Biochemist: How does an antibody grip a surface where lysine and arginine sit among aromatic rings and methionines? Burying charges costs them their water, yet the greasy groups need covering. Our target is a bacterial methylated-DNA-[protein]-cysteine S-methyltransferase DNA binding domain-containing protein.

Its sequence: MSKKQEVLEYLQTIPKGKVTTYKNIAKIFGIHPRAVAMYMKHNKFPDKYPCYKVVAHNGNLSGYNTEKGVSEKIERLRNDGIEVSDGKIDEKYII

The starting antibody Fv: VH: QVQLVQSGAEVKKPGASVKVSCKASGYTFTDAYMNWVRQAPGQGLEWMGDIDTEDGDTQYDKKFQGRVTMTRDTSISTAYMELSRLRSDDTAVYYCAREPKFPAYNYGTAVWGQGTTVTVSS VL: DIQMTQSPSFLSASVGDRVTITCRASQGIEVLLAWYQQKPEKAPKRLIYATSNLESGVPSRFSGSGSGTEFTLTISSLQPEDFATYYCQQGASPTDTFGQGTKLEIK

Computed backbone of the complex, before any changes:
Amino acid sequence: MSKKQEVLEYLQTIPKGKVTTYKNIAKIFGIHPRAVAMYMKHNKFPDKYPCYKVVAHNGNLSGYNTEKGVSEKIERLRNDGIEVSDGKIDEKYII
Amino acid sequence: QVQLVQSGAEVKKPGASVKVSCKASGYTFTDAYMNWVRQAPGQGLEWMGDIDTEDGDTQYDKKFQGRVTMTRDTSISTAYMELSRLRSDDTAVYYCAREPKFPAYNYGTAVWGQGTTVTVSS
Amino acid sequence: DIQMTQSPSFLSASVGDRVTITCRASQGIEVLLAWYQQKPEKAPKRLIYATSNLESGVPSRFSGSGSGTEFTLTISSLQPEDFATYYCQQGASPTDTFGQGTKLEIK
């Protein structure tokens, strides 16, 4: 199983109402955060592998998906019970 | 528009330390990793480490672990690399290079500083 | 750690030639491979990132391909300004590594 596939399957373990960070995934899998970011970008099955649950370590959502992606990311986070304010989420949601 | 300007050339004796600065402009300083790469005369590129300029988290090549310290000062958008216990084979050009954190739509060029020549001799 | 091996280390070619430089990773790196060009006394310049994406302003005669462990940089019709040293770099592991370089000289 490729490292990319392992990371994508890890996303399925994130509890409802919680998110994780690029840095945390990078630490778990022994890769650089840039590699995690590329795996999220090239995720062909975002409904199966919830990449919307991966955020910057400071909770910021802006800068990565400034067009449709950020709006959709916010919508999916809110549907999961996560409050989003000014393009950020509170650290209480971050595991 | 993105610029990295490094401190000037240094001449050092063995056993000393050197601290090279890299002042960044033209982007949000904390939205990138700052990489440090050196090149000895006539040799290839050697990655030394990087620093997340937002939180100061670092990764060092094993070759430099224990001798290198990378820091940053976000108030002046400047990254630093300090190499201690210098040897003659540390003579090289030292580069800083910006790596954007964001994956897909932030394809900005990895921008390199002009290089800082460090000469270690008796 | 992931080792990067370039071949050839030295290449002599003429203007107009098609040249290919190969880089092999000791472990799979997916597409996390960049190519750099360096001219004497200059900082390196990134040409290609994520295997095949050209940087803005890089001529279309440069192309990159590969995945996993084997990657190539191709210059389809060599120009005088292309004589330089070329490096690959992987970005998959926590510590980046460069290939040892390929010096491309005029024949």

Structural biologist: Every structure and outcome here is computed, with nothing measured at the bench. H: and L: mark the heavy and light chains, and unprefixed residues belong to the target. Numbering is sequential along each chain. Each round is compared with the reference, the best design so far.

Biochemist: What does L:G91E do in CDR-L3?

Structural biologist: It ranks far lower and is dropped. The glycine backbone hydrogen-bonds to Arg34. The mutant cannot be placed reliably, so I can only infer that glutamate lacks room, despite its complementary charge.

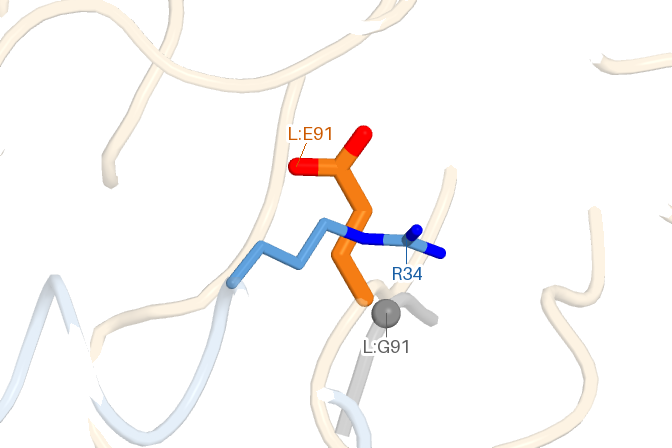
L:G91E beside Arg34, with the old residue gray, the new one orange and target residues blue. Each close-up shows one of several predicted models, with close polar atoms joined by dashes; the discussion ignores those that don't recur across predictions.

Biochemist: And H:F102H, in CDR-H3?

Structural biologist: The ranking hardly moves, so phenylalanine stays. Its ring rests against Gly63 and Tyr64, whereas the smaller, more polar histidine only grazes Ser62. That loop contact seems to contribute little at this stage.

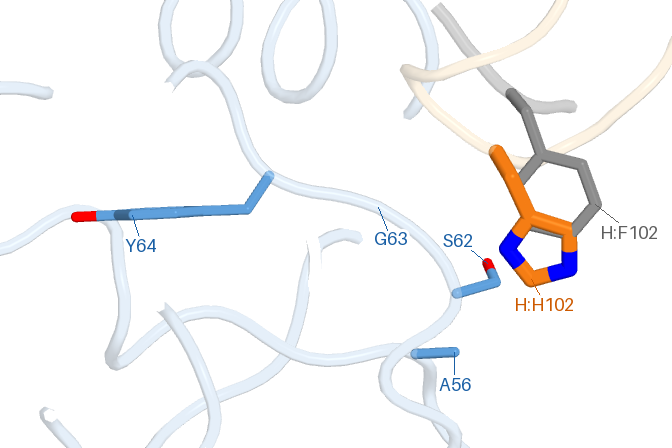
H:F102H with Ala56, Ser62, Gly63 and Tyr64.

Biochemist: What about H:E99D/L:D96L, spanning both CDR3 loops?

Structural biologist: They rank level with the reference, which stands. Both original acids form salt bridges with Arg34. The shorter H:Asp99 keeps its bridge, while L:Leu96 lies against His32 instead. Neighboring contacts shift too, so new packing may offset the lost charge pair.

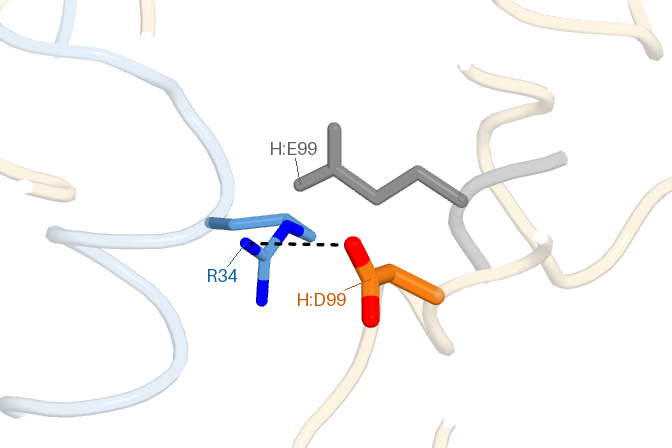
H:E99D next to Arg34.

Biochemist: How does H:D52W/H:E54Q fare in CDR-H2?

Structural biologist: The pair is predicted to destabilize the complex and is set aside. In the reference, H:Asp52 pairs with Lys23 and H:Glu54 hydrogen-bonds to Asn58. Losing negative charge and adding bulk near a lysine could hurt, but there is no trustworthy mutant structure, and neither mutation can be singled out.

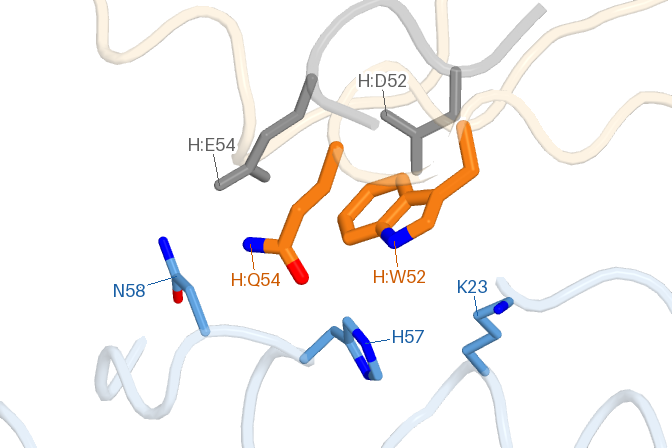
H:D52W/H:E54Q with Lys23, His57 and Asn58.

Biochemist: What happens with H:A104Y in CDR-H3?

Structural biologist: It is computed to be roughly neutral, so alanine remains. Alanine has no consistent partner, and tyrosine reaches Ala37. That modest contact may only just repay the cost of accommodating a large ring with a polar tip.

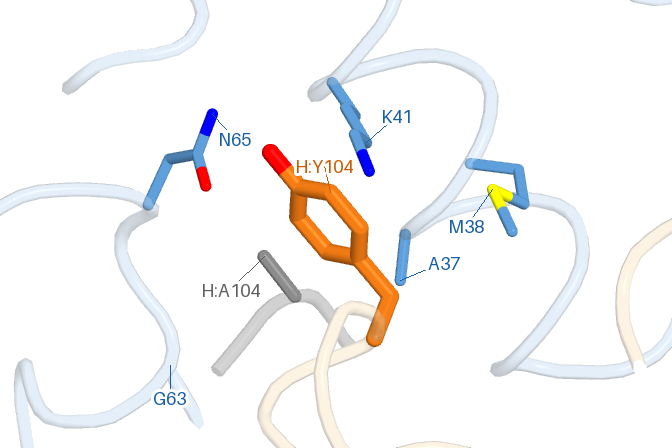
H:A104Y near Ala37, Met38 and Lys41, with the old binder laid onto the new pose.

Biochemist: And L:E30D/L:A92L, in CDR-L1 and CDR-L3?

Structural biologist: This variant ranks higher and becomes the reference. L:Asp30 keeps the glutamate's contact with Tyr39 and adds a hydrogen bond to it. L:Leu92 preserves the backbone hydrogen bond to His32 while extending to Ile31, a natural hydrophobic partner. Either mutation, or both, could be responsible.

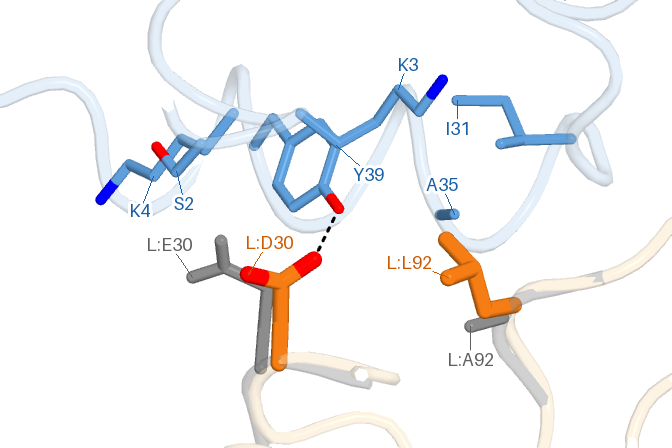
L:E30D/L:A92L with Lys4, Ile31, Ala35 and Tyr39.

Biochemist: Where does H:G108D/L:D96Y land?

Structural biologist: It is predicted to stabilize the complex greatly, and both mutations carry forward. L:Tyr96 gives up the aspartate's salt bridge to Arg34 and settles against His32. Meanwhile H:Tyr33 and H:Glu99 close around Arg34, and H:Phe102 meets Tyr22, though the L:Gly91 hydrogen bond disappears. An aromatic ring may suit His32 better than the earlier leucine did. However, H:Asp108 could shape CDR-H3 indirectly, although like the glycine it has no persistent target contact, so the credit belongs to the pair.

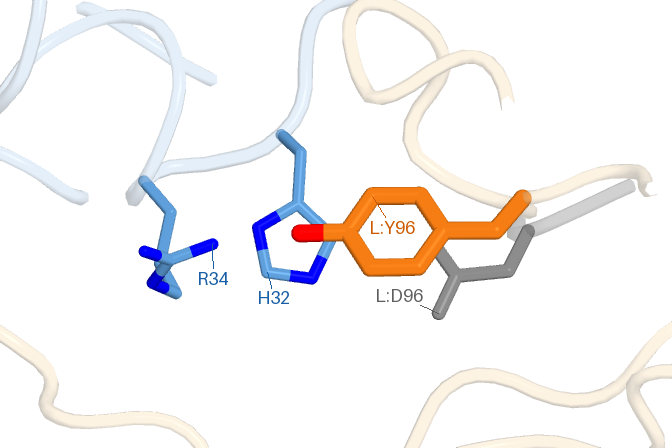
L:D96Y with His32 and Arg34.

Biochemist: What does H:Y105H do in CDR-H3?

Structural biologist: The prediction is essentially unchanged, and tyrosine is retained. It leans on Thr66, while histidine finds no lasting contact, which suggests that this interaction is dispensable.

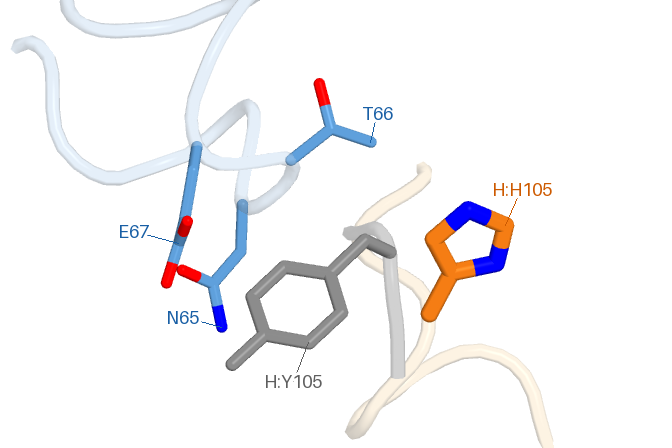
H:Y105H alongside Asn65, Thr66 and Glu67.

Biochemist: How about L:L32T/L:L92A?

Structural biologist: By the model, that variant is less likely to bind, so both leucines stay. In CDR-L1, L:Leu32 spans Ala35, Met38 and Tyr39 on a target helix, but threonine reaches only Ala35. L:Ala92 keeps the backbone bond to His32 and loses Ile31. L:Ala50 picks up Met38, apparently too little to replace the lost hydrophobic cover.

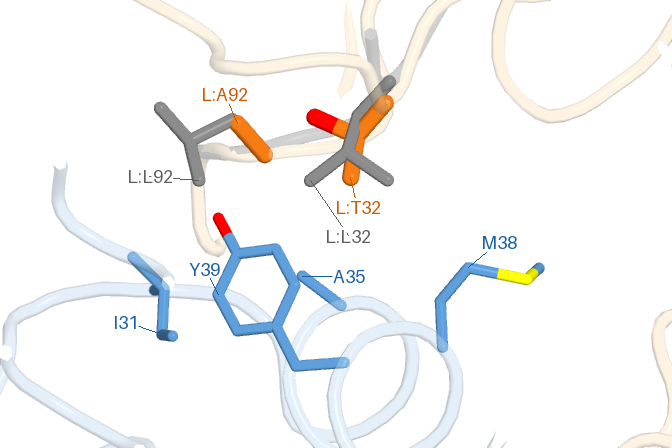
L:L32T/L:L92A with Ile31, Ala35, Met38 and Tyr39.

Biochemist: And L:P94Y, further along CDR-L3?

Structural biologist: It is computed to be unfavorable and is not kept. Proline fits against Gly30 and Ile31, whereas tyrosine shifts to Ile31 and His32. The compact proline may match the surface at the glycine better, or its rigidity may hold the loop in shape.

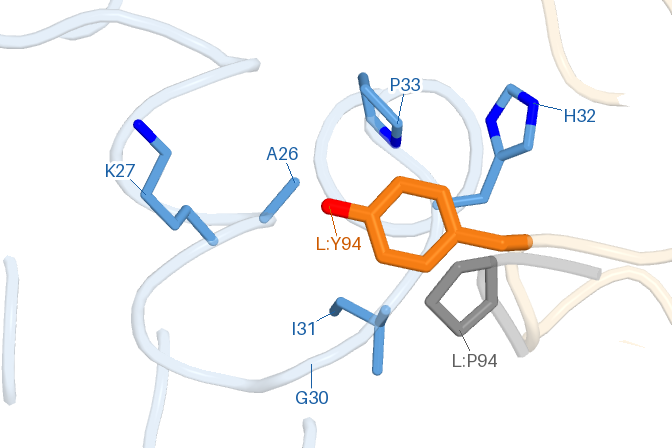
L:P94Y near Gly30, Ile31, His32 and Pro33.

Biochemist: What comes of H:E99Q/L:L92T?

Structural biologist: It ranks lower, leaving the reference in place. Glutamine still lies along Arg34 but cannot form the salt bridge. Threonine keeps the backbone bond to His32 but no longer reaches Ile31. This round alone cannot tell those losses apart.

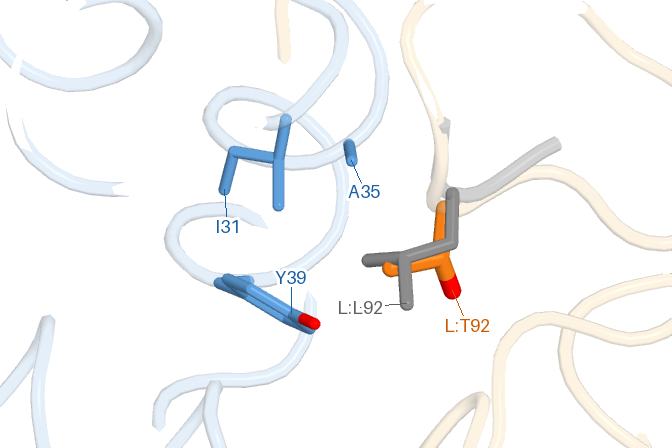
L:L92T with Ile31, Ala35 and Tyr39.

Biochemist: And H:E99T by itself?

Structural biologist: It ranks about the same, and glutamate stays. Threonine also touches Arg34 without a salt bridge, while hydrogen bonds appear from the H:Phe102 backbone to Arg34 and from L:Tyr96 to His32. The charge therefore looks replaceable. That points toward L:L92T as the previous round's problem, although these new bonds may provide compensation that glutamine lacks.

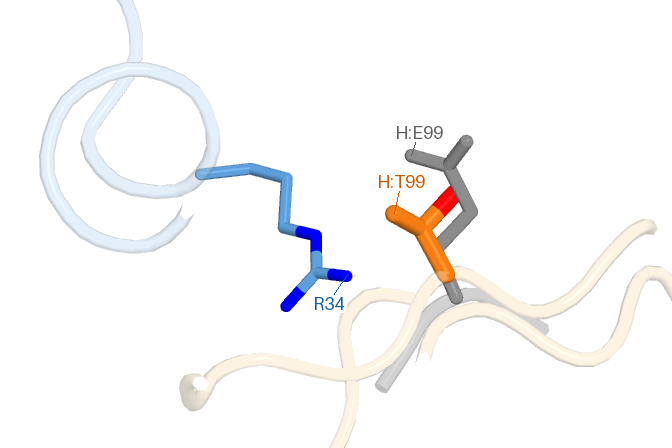
H:E99T beside Arg34.

Biochemist: What about H:A104F?

Structural biologist: The mutation is computed to be favorable and joins the reference. Alanine by now just brushes Gly63, Tyr64 and Asn65. Phenylalanine nestles among Tyr22, Met40, Lys41, Gly63 and Tyr64, and neighboring H:Pro103 gains contact with Met38 and a backbone hydrogen bond to Lys41. The ring appears to fill a largely nonpolar hollow. Tyrosine's hydroxyl may fit poorly there, but that earlier variant has a different background, so the comparison is imperfect.

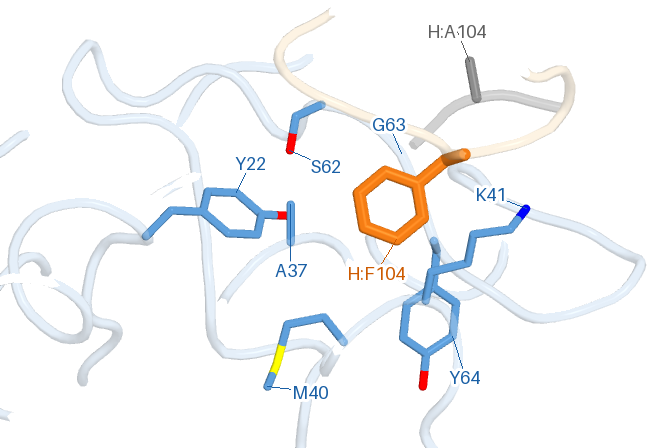
H:A104F among Tyr22, Met40, Lys41, Gly63 and Tyr64.

Biochemist: How does H:F102E/L:D30Y compare?

Structural biologist: Together they are predicted to destabilize the complex, so neither is adopted. H:Phe102 sits against Tyr22, Ala56 and Ser62. Glutamate there hydrogen-bonds to Tyr22, Arg34 and Ala56 and pairs with Lys73. L:Tyr30 still touches Tyr39 but trades the aspartate's hydrogen bond for bonds to Lys4 and His42. Elsewhere, H:Tyr33 loses His32, H:Pro103 loses Met38 and H:Phe104 loses Met40. Plausibly, the added polar bonds cannot pay for both the displaced water and the lost packing.

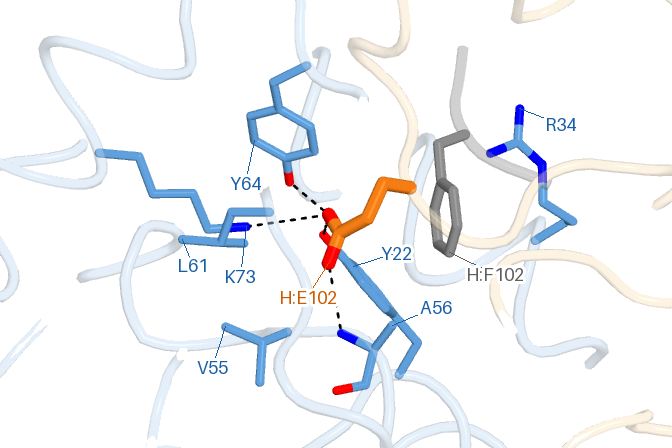
H:F102E with Tyr22, Arg34, Ala56, Tyr64 and Lys73.

Biochemist: And H:P103S/H:F104L?

Structural biologist: The model makes this one less likely to bind, and the reference holds. Proline lies across Arg34, Ala37, Met38 and Lys41. Serine hydrogen-bonds to Arg34 and touches Lys41, but loses the backbone bond to that lysine. Leucine retains only Gly63 of the phenylalanine's partners. Both replacements seem too small to cover this surface, though their separate costs are unknown.

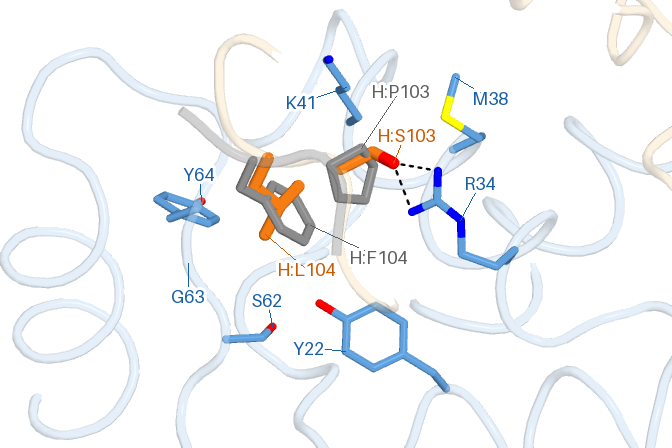
H:P103S/H:F104L with Tyr22, Arg34, Met38, Lys41 and Gly63.

Biochemist: Which design comes out on top?

Structural biologist: The one carrying H:A104F/H:G108D/L:E30D/L:A92L/L:D96Y. It ranks far higher than the start, and its interface is predicted with confidence.

Its sequence: VH: QVQLVQSGAEVKKPGASVKVSCKASGYTFTDAYMNWVRQAPGQGLEWMGDIDTEDGDTQYDKKFQGRVTMTRDTSISTAYMELSRLRSDDTAVYYCAREPKFPFYNYDTAVWGQGTTVTVSS VL: DIQMTQSPSFLSASVGDRVTITCRASQGIDVLLAWYQQKPEKAPKRLIYATSNLESGVPSRFSGSGSGTEFTLTISSLQPEDFATYYCQQGLSPTYTFGQGTKLEIK

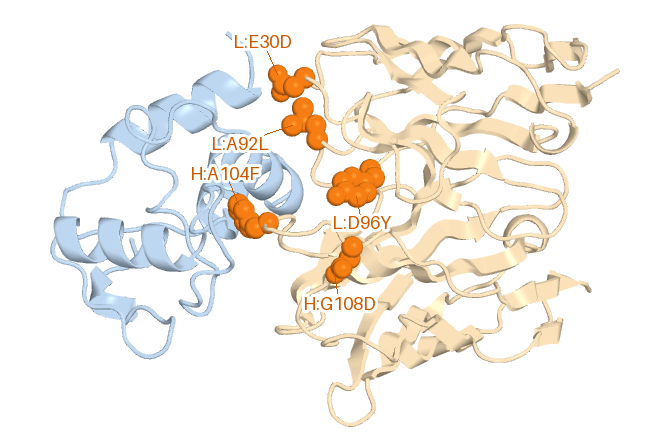
The whole final complex, with the target pale blue, the binder pale orange and side chains that differ from the start as orange spheres.

Biochemist: So what does this target want from a binder?

Structural biologist: The predictions favor close hydrophobic packing with acids alongside. In CDR-H3, that means H:Pro103 against the helix bearing Met38, and H:Phe104 among Tyr22, Met40 and Tyr64. On the light chain, they favor L:Leu32 on the same helix, L:Leu92 and L:Pro94 around Ile31, L:Asp30 bonding to Tyr39, and L:Tyr96 against His32, accompanied by H:Asp108. CDR-H2 supplies acids, with H:Asp52, H:Asp55 and H:Asp57 around Lys23 and H:Glu54 at Asn58. Several of these preferences rest on paired mutations or on contacts alone.

There is some latitude at H:Glu99, H:Phe102 and H:Tyr105, and Arg34 does not appear to need every available salt bridge. The predictions disfavor glutamate at L:Gly91, tyrosine at L:Pro94, trading CDR-H2 acids for neutral bulk, trimming the hydrophobic side chains, and adding polar bonds at the expense of packing.